Side-chain changes in a minibinder designed against an ArsR family regulator

The target was an ArsR family transcriptional regulator from Thiomicrospira, possibly a single domain of the protein. Its site was mostly helical, with a hydrophobic surface bordered by charged residues.

Target sequence: MTNFWHSLPLDQLAAHGKVISDPVRLRLLTLLASQPSLCVCELVSATALGQSLISRHLAYLKRHGWVDAQRQGAWMHYQLITPLPLPIEPWLQAWQTHPDFVADFARLSAPTC

Starting binder sequence: NPINLENLAIAIIFYVAFYNNELRRARRRARRAAAGEEEEEEEEEEEEEDEEDEEEMKRLLRRAMRLLDAIEAA

Co-folded model of the target and the binder:
Amino acid sequence: MTNFWHSLPLDQLAAHGKVISDPVRLRLLTLLASQPSLCVCELVSATALGQSLISRHLAYLKRHGWVDAQRQGAWMHYQLITPLPLPIEPWLQAWQTHPDFVADFARLSAPTC
Amino acid sequence: NPINLENLAIAIIFYVAFYNNELRRARRRARRAAAGEEEEEEEEEEEEEDEEDEEEMKRLLRRAMRLLDAIEAA
Repeated sequence: MTNFWHSLPLDQLAAHGKVISDPVRLRLLTLLASQPSLCVCELVSATALGQSLISRHLAYLKRHGWVDAQRQGAWMHYQLITPLPLPIEPWLQAWQTHPDFVADFARLSAPTC
Repeated sequence: NPINLENLAIAIIFYVAFYNNELRRARRRARRAAAGEEEEEEEEEEEEEDEEDEEEMKRLLRRAMRLLDAIEAA
């Protein structure tokens, strides 16, 4: 069987389901899918949410194998792990122009950091 | 054209995950209201999950996987 839902233990499938059940995490994943990497400052600016909230969601995403992080200068930079734990890249691409996400991309295009 | 089972599985997982999370949030709001606690503005709360919510998610996903298998076999 090559179907992804058979290749993951049920506990892992449920954990990944929880990752994608949060609108803020979906916004972060969609932003990260649009660039090779983004720093915490850019993600905070794009979402217009608090830095501590964004940092907690990024840590959650990293813990569950959705993003990786490395220091570049004074800032931590994040990027998606390839392949994603669930094959949702087509959804993340489609959402970049969806009304629920478009304001984040407007703010990303006018960076304040 | 065969049904694209991968896309269907992803859609079902999204549906189940959001549905389960919404039920969890509604139950928490009901318990807080019953206890007289003030509802806090939603800065995103701790991602801590109780065992009941985790088991419900797994139960729903198991049923979804059986449905996908039945569709594949048809």

Every structure here was computed, and every outcome was a prediction with no measurement behind it. The 74-residue binder had two helices joined by an acidic loop. Its first helix ran from the target's Phe4 and Trp5 toward Leu26, while its second lay along the target's Trp5 to Ala14. Each variant was compared with the template, the best design up to that point.

E49P scored level with the template and was not kept. The binder's loop residue Glu49 had rested against the target's Lys18, whereas proline found no lasting partner, suggesting that this contact contributed little.

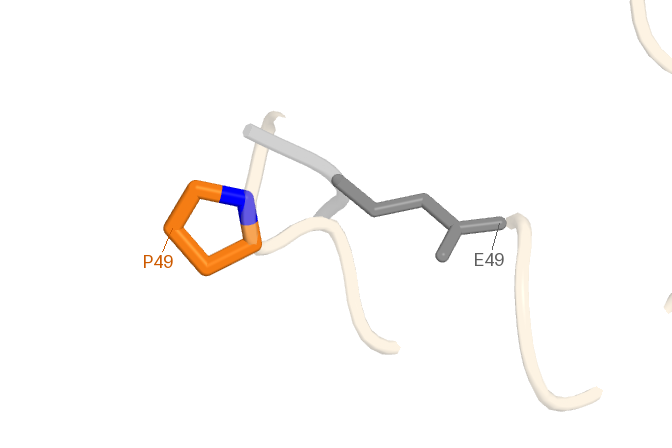
E49P, with the old binder overlaid on the new pose and no target residue near enough to draw; close-ups show old side chains in gray, new ones in orange and target residues in blue. Each close-up shows one of several predicted models, with close polar atoms joined by dashes; the text goes by what most predictions agree on, which may be fewer bonds.

F14L left predicted binding essentially unchanged, and the template stood. Phe14, in the binder's first helix, lay among the target's Ile20, Leu26, Ile88, Trp91 and Trp95. Leucine lost Leu26 and Ile88 but still reached Ile20 and both tryptophans, which apparently sufficed.

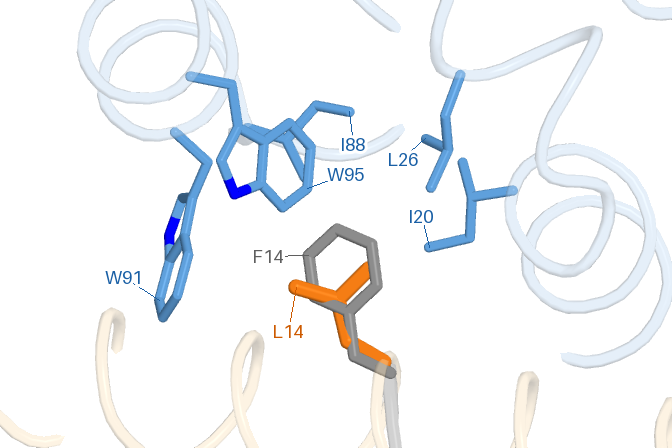
F14L with target Ile20, Leu26, Ile88, Trp91 and Trp95.

R25Y made no appreciable difference to the modelled interface and was set aside. Further along the same helix, the binder's Arg25 had formed a salt bridge with the target's Asp22. Tyrosine made no persistent contact, so the bridge appeared dispensable.

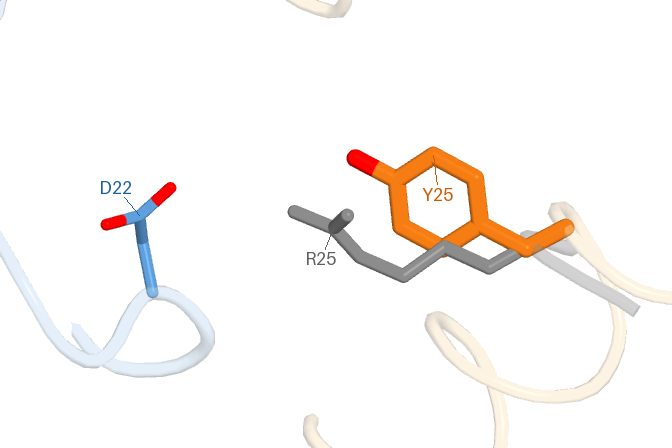
R25Y with target Asp22.

M65I was predicted to strengthen binding and became the template. Met65, in the binder's second helix, had touched the target's Trp5 and Leu13, while isoleucine retained only Trp5. A less flexible hydrophobic side chain may have suited the indole ring, but the contacts alone did not explain the gain.

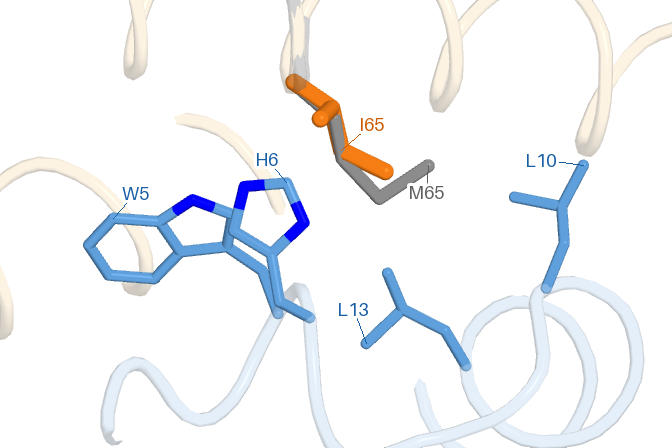
M65I with target Trp5, His6, Leu10 and Leu13.

With D53E, the modelled interface improved, and the change was carried forward. Asp53, in the binder's second helix, had no stable partner. Glutamate lay against the target's Lys18 and formed a salt bridge with it, probably because the extra methylene brought the charge within reach. This seemed to outweigh a new approach of the binder's Glu47 to the like-charged target Asp22.

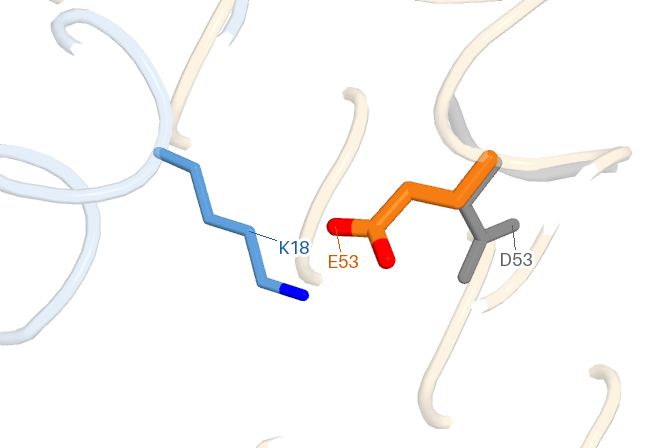
D53E with target Lys18.

E72A scored about the same as the template and was not adopted. Near the binder's C-terminus, it removed a hydrogen bond to the target's Asn3. The binder's Asp69 meanwhile gained a hydrogen bond to target Trp5 and contact with target His6, perhaps compensating.

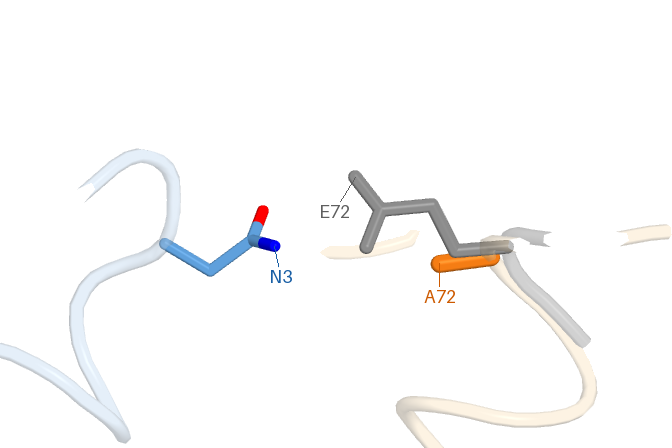
E72A with target Asn3.

F14V + E47D was predicted to weaken binding greatly and was discarded. Of the target residues around the binder's Phe14, valine reached only Ile20. In the loop, aspartate lost Glu47's salt bridge to target Arg25 and contact with target Tyr60, although it also escaped the like charge of Asp22. A new hydrogen bond joined binder Asn7 to target Trp91. An underfilled hydrophobic pocket was a plausible cause, but neither change was tested alone.

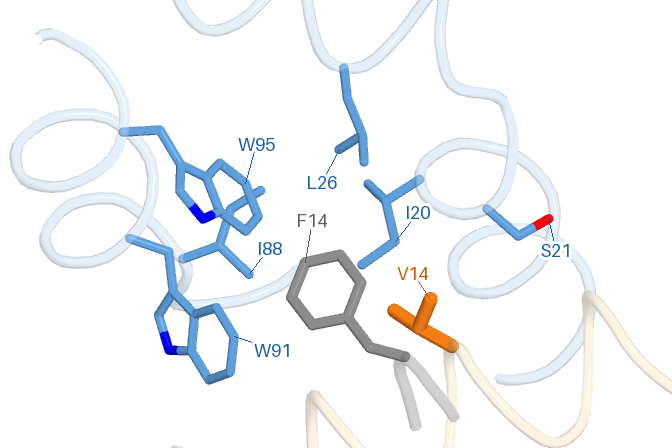
F14V with target Ile20, Ser21, Leu26, Ile88, Trp91 and Trp95.

F18D scored far below the template, which was retained. Phe18, in the binder's first helix, had covered the target's Ser21, Pro23 and Leu26, and aspartate held none of them. The binder's Glu47 also moved away from target Asp22 and Arg25, and its Glu53 no longer lay along target Lys18. A short, charged side chain probably suited this largely nonpolar patch poorly.

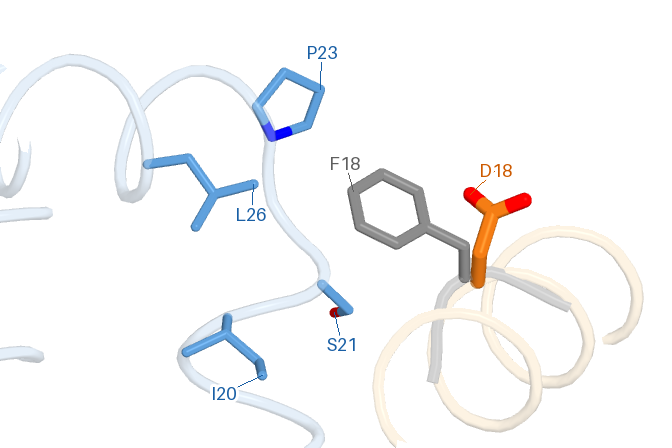
F18D with target Ile20, Ser21, Pro23 and Leu26.

F18E + E47M produced no clear shift in predicted binding and was not kept. The binder's Glu18 only grazed target Ser21. Its Met47 lay against the target's Arg56, His57 and Tyr60, giving up the Arg25 bridge, while binder Glu46 replaced Glu47 near target Asp22. Losing the ring at position 18 was therefore not always costly. Glutamate may have been easier to accommodate than aspartate, or methionine may have offset a loss.

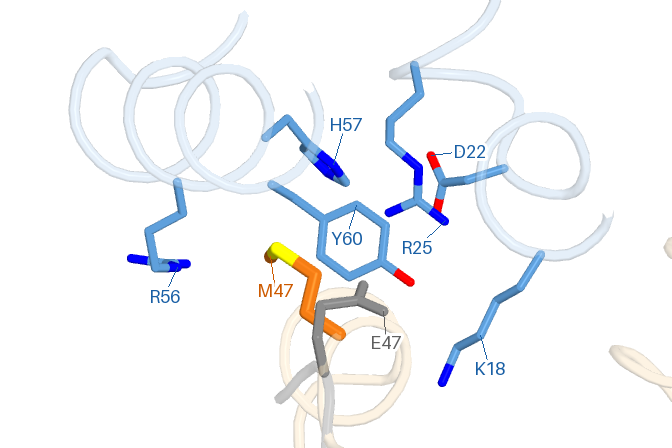
E47M with target Lys18, Asp22, Arg25, Arg56, His57 and Tyr60.

E49M scored on a par with the template, which stayed in place. The binder's Glu49 had no regular partner in this template, whereas methionine reached the target's Ala14 and Lys18, and binder Glu48 gained a hydrogen bond to target His64. However, binder Arg24 approached the like-charged Lys18, Glu53 stopped lying along that lysine, and Glu47 left target Asp22 and Arg25. Gains and losses may have cancelled.

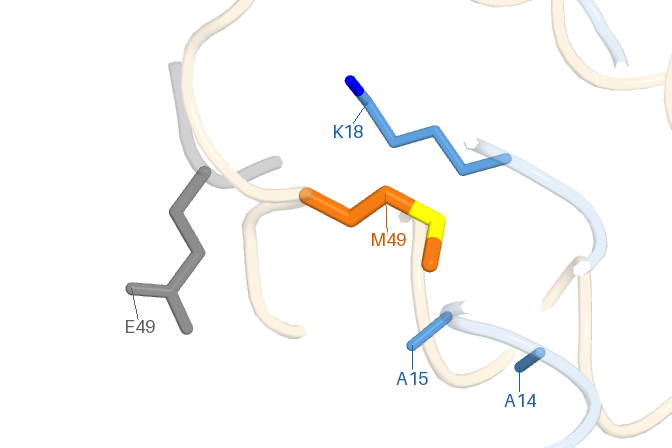
E49M with target Ala14, Ala15 and Lys18.

Under L5Y + E43A, the modelled interface deteriorated, and both changes were dropped. Tyrosine in the binder's first helix touched target Trp5, as leucine had. Alanine in the loop just brushed target Leu53, where glutamate had lacked a partner. These contacts neither explained the decline nor showed which change caused it.

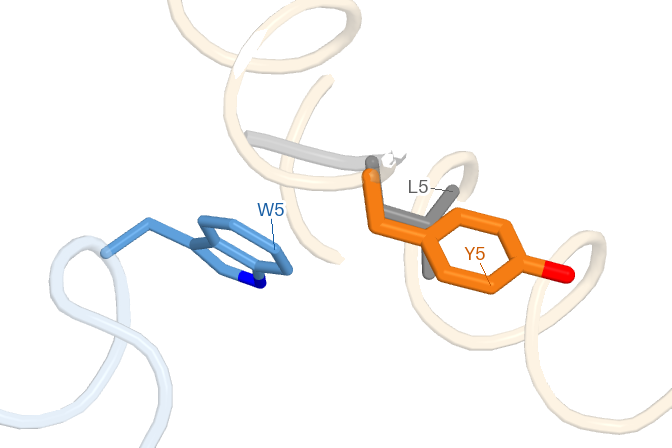
L5Y with target Trp5.

E6R was predicted to weaken binding sharply and was rejected. Like the glutamate before it in the binder's first helix, arginine lay against the target's Phe4 and Pro87. Yet binder Ile10 lost target Ile88, and binder Glu47 left target Asp22 and Arg25. The longer, oppositely charged side chain may have shifted how the binder sat.

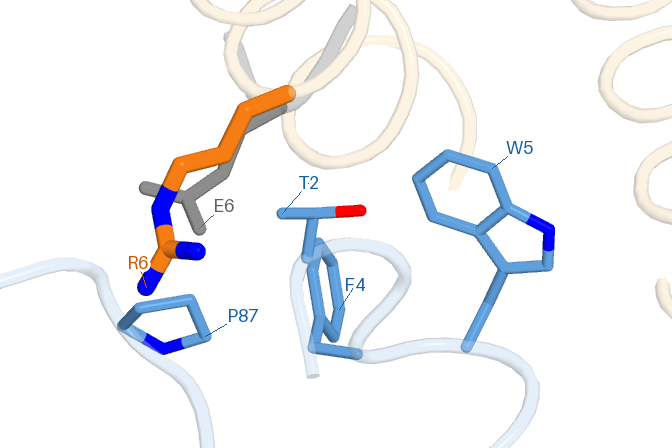
E6R with target Thr2, Phe4, Trp5 and Pro87.

A9R fell far below the template and was also left behind. Ala9, in the binder's first helix, had nestled against the target's Phe4 and Trp5. With arginine, the binder could not be placed reliably, so no new contacts could be read. A long, charged side chain probably had no room beside those rings.

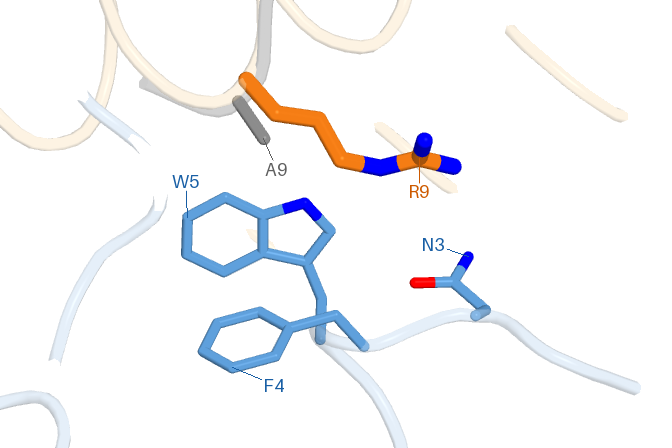
A9R with target Asn3, Phe4 and Trp5.

E49M + E55R scored above the template and replaced it. The binder's Met49 again reached target Ala14 and Lys18, while position 55, in the second helix, had no steady partner before or after. Binder Asn21 gained a hydrogen bond to target Lys18, and binder Glu46 met target Tyr60. As with E49M alone, binder Arg24 neared Lys18 and Glu47 left target Asp22 and Arg25. Since E49M alone had been neutral on the same template, Arg55 appeared to matter, alone or with methionine. It may have acted indirectly, by tempering the binder's dense negative charge.

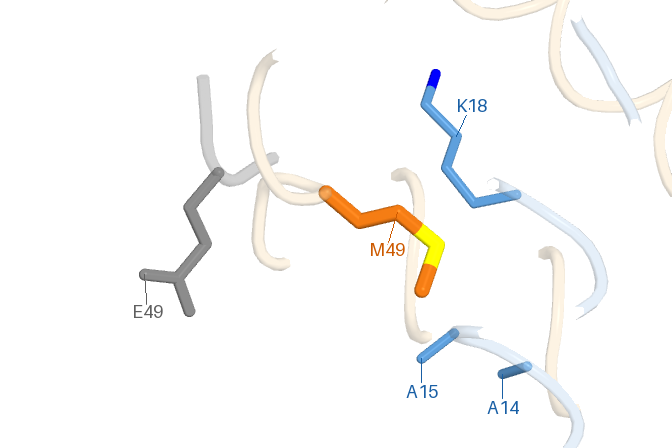
E49M with target Ala14, Ala15 and Lys18.

P2E + I10V left the modelled interface about as good as before and was not carried forward. The binder's position 2 had no stable target contact as either residue. Valine in the first helix kept the target's Phe4, Pro87 and Trp91 but lost Ile88, while binder Asn7 took over from Ala11 against Trp91. A slightly smaller hydrophobic residue thus seemed tolerable.

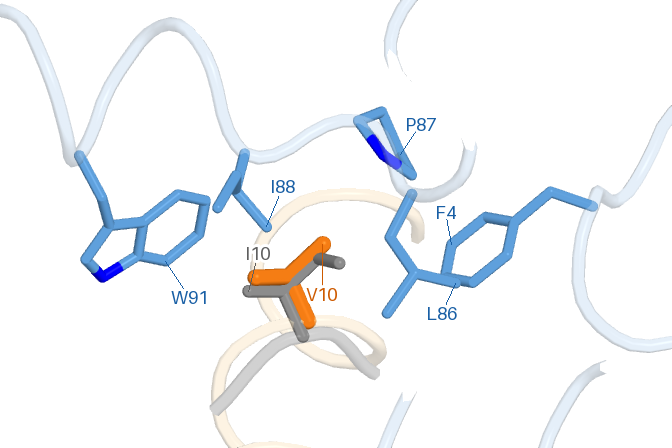
I10V with target Phe4, Leu86, Pro87, Ile88 and Trp91.

E47M neither strengthened nor weakened predicted binding appreciably, so the template remained. The binder's Glu47 now only skimmed the target's Lys18 and Tyr60. Methionine lay against target Arg56, His57 and Tyr60, with a backbone hydrogen bond to Tyr60, but neighbouring binder Glu46 lost Arg56 and Tyr60. The loop seemed to have traded one set of contacts for another.

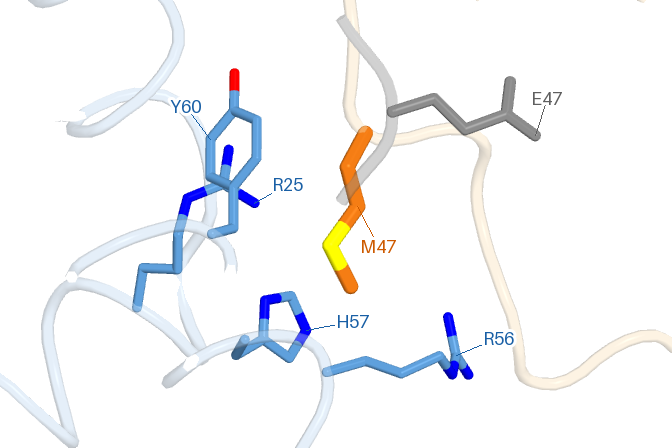
E47M with target Arg25, Arg56, His57 and Tyr60.

The best design combined E49M + D53E + E55R + M65I. It scored far above the starting binder, and its interface was predicted with confidence.

Final binder sequence: NPINLENLAIAIIFYVAFYNNELRRARRRARRAAAGEEEEEEEEEEEEMDEEEEREMKRLLRRAIRLLDAIEAA

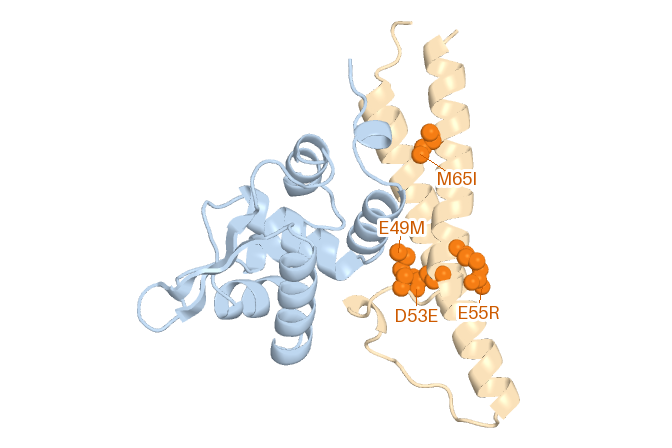
The final complex, with the target in pale blue, the binder in pale orange and the side chains that differ from the start as orange spheres.

Overall, the predictions favored a close, mainly hydrophobic fit along the binder's first helix. Against the target's Phe4, Trp5 and Pro87, they favored small alanine at binder position 9, glutamate at 6 and isoleucine or valine at 10. The target pocket around Ile20, Trp91 and Trp95 accepted phenylalanine or leucine at binder position 14, and phenylalanine at 18 covered target Pro23 and Leu26. In the second helix, isoleucine at 65 suited target Trp5, and glutamate at 53 had the reach to pair with target Lys18. Methionine at 49, beside that lysine, was favored together with arginine at 55.

The binder's polar contacts at positions 25 and 72 appeared expendable, and added loop contacts did not by themselves improve predicted binding. The clearest choices to avoid were arginine at 6 or 9 and aspartate at 18, with F14V + E47D and L5Y + E43A disfavored as pairs.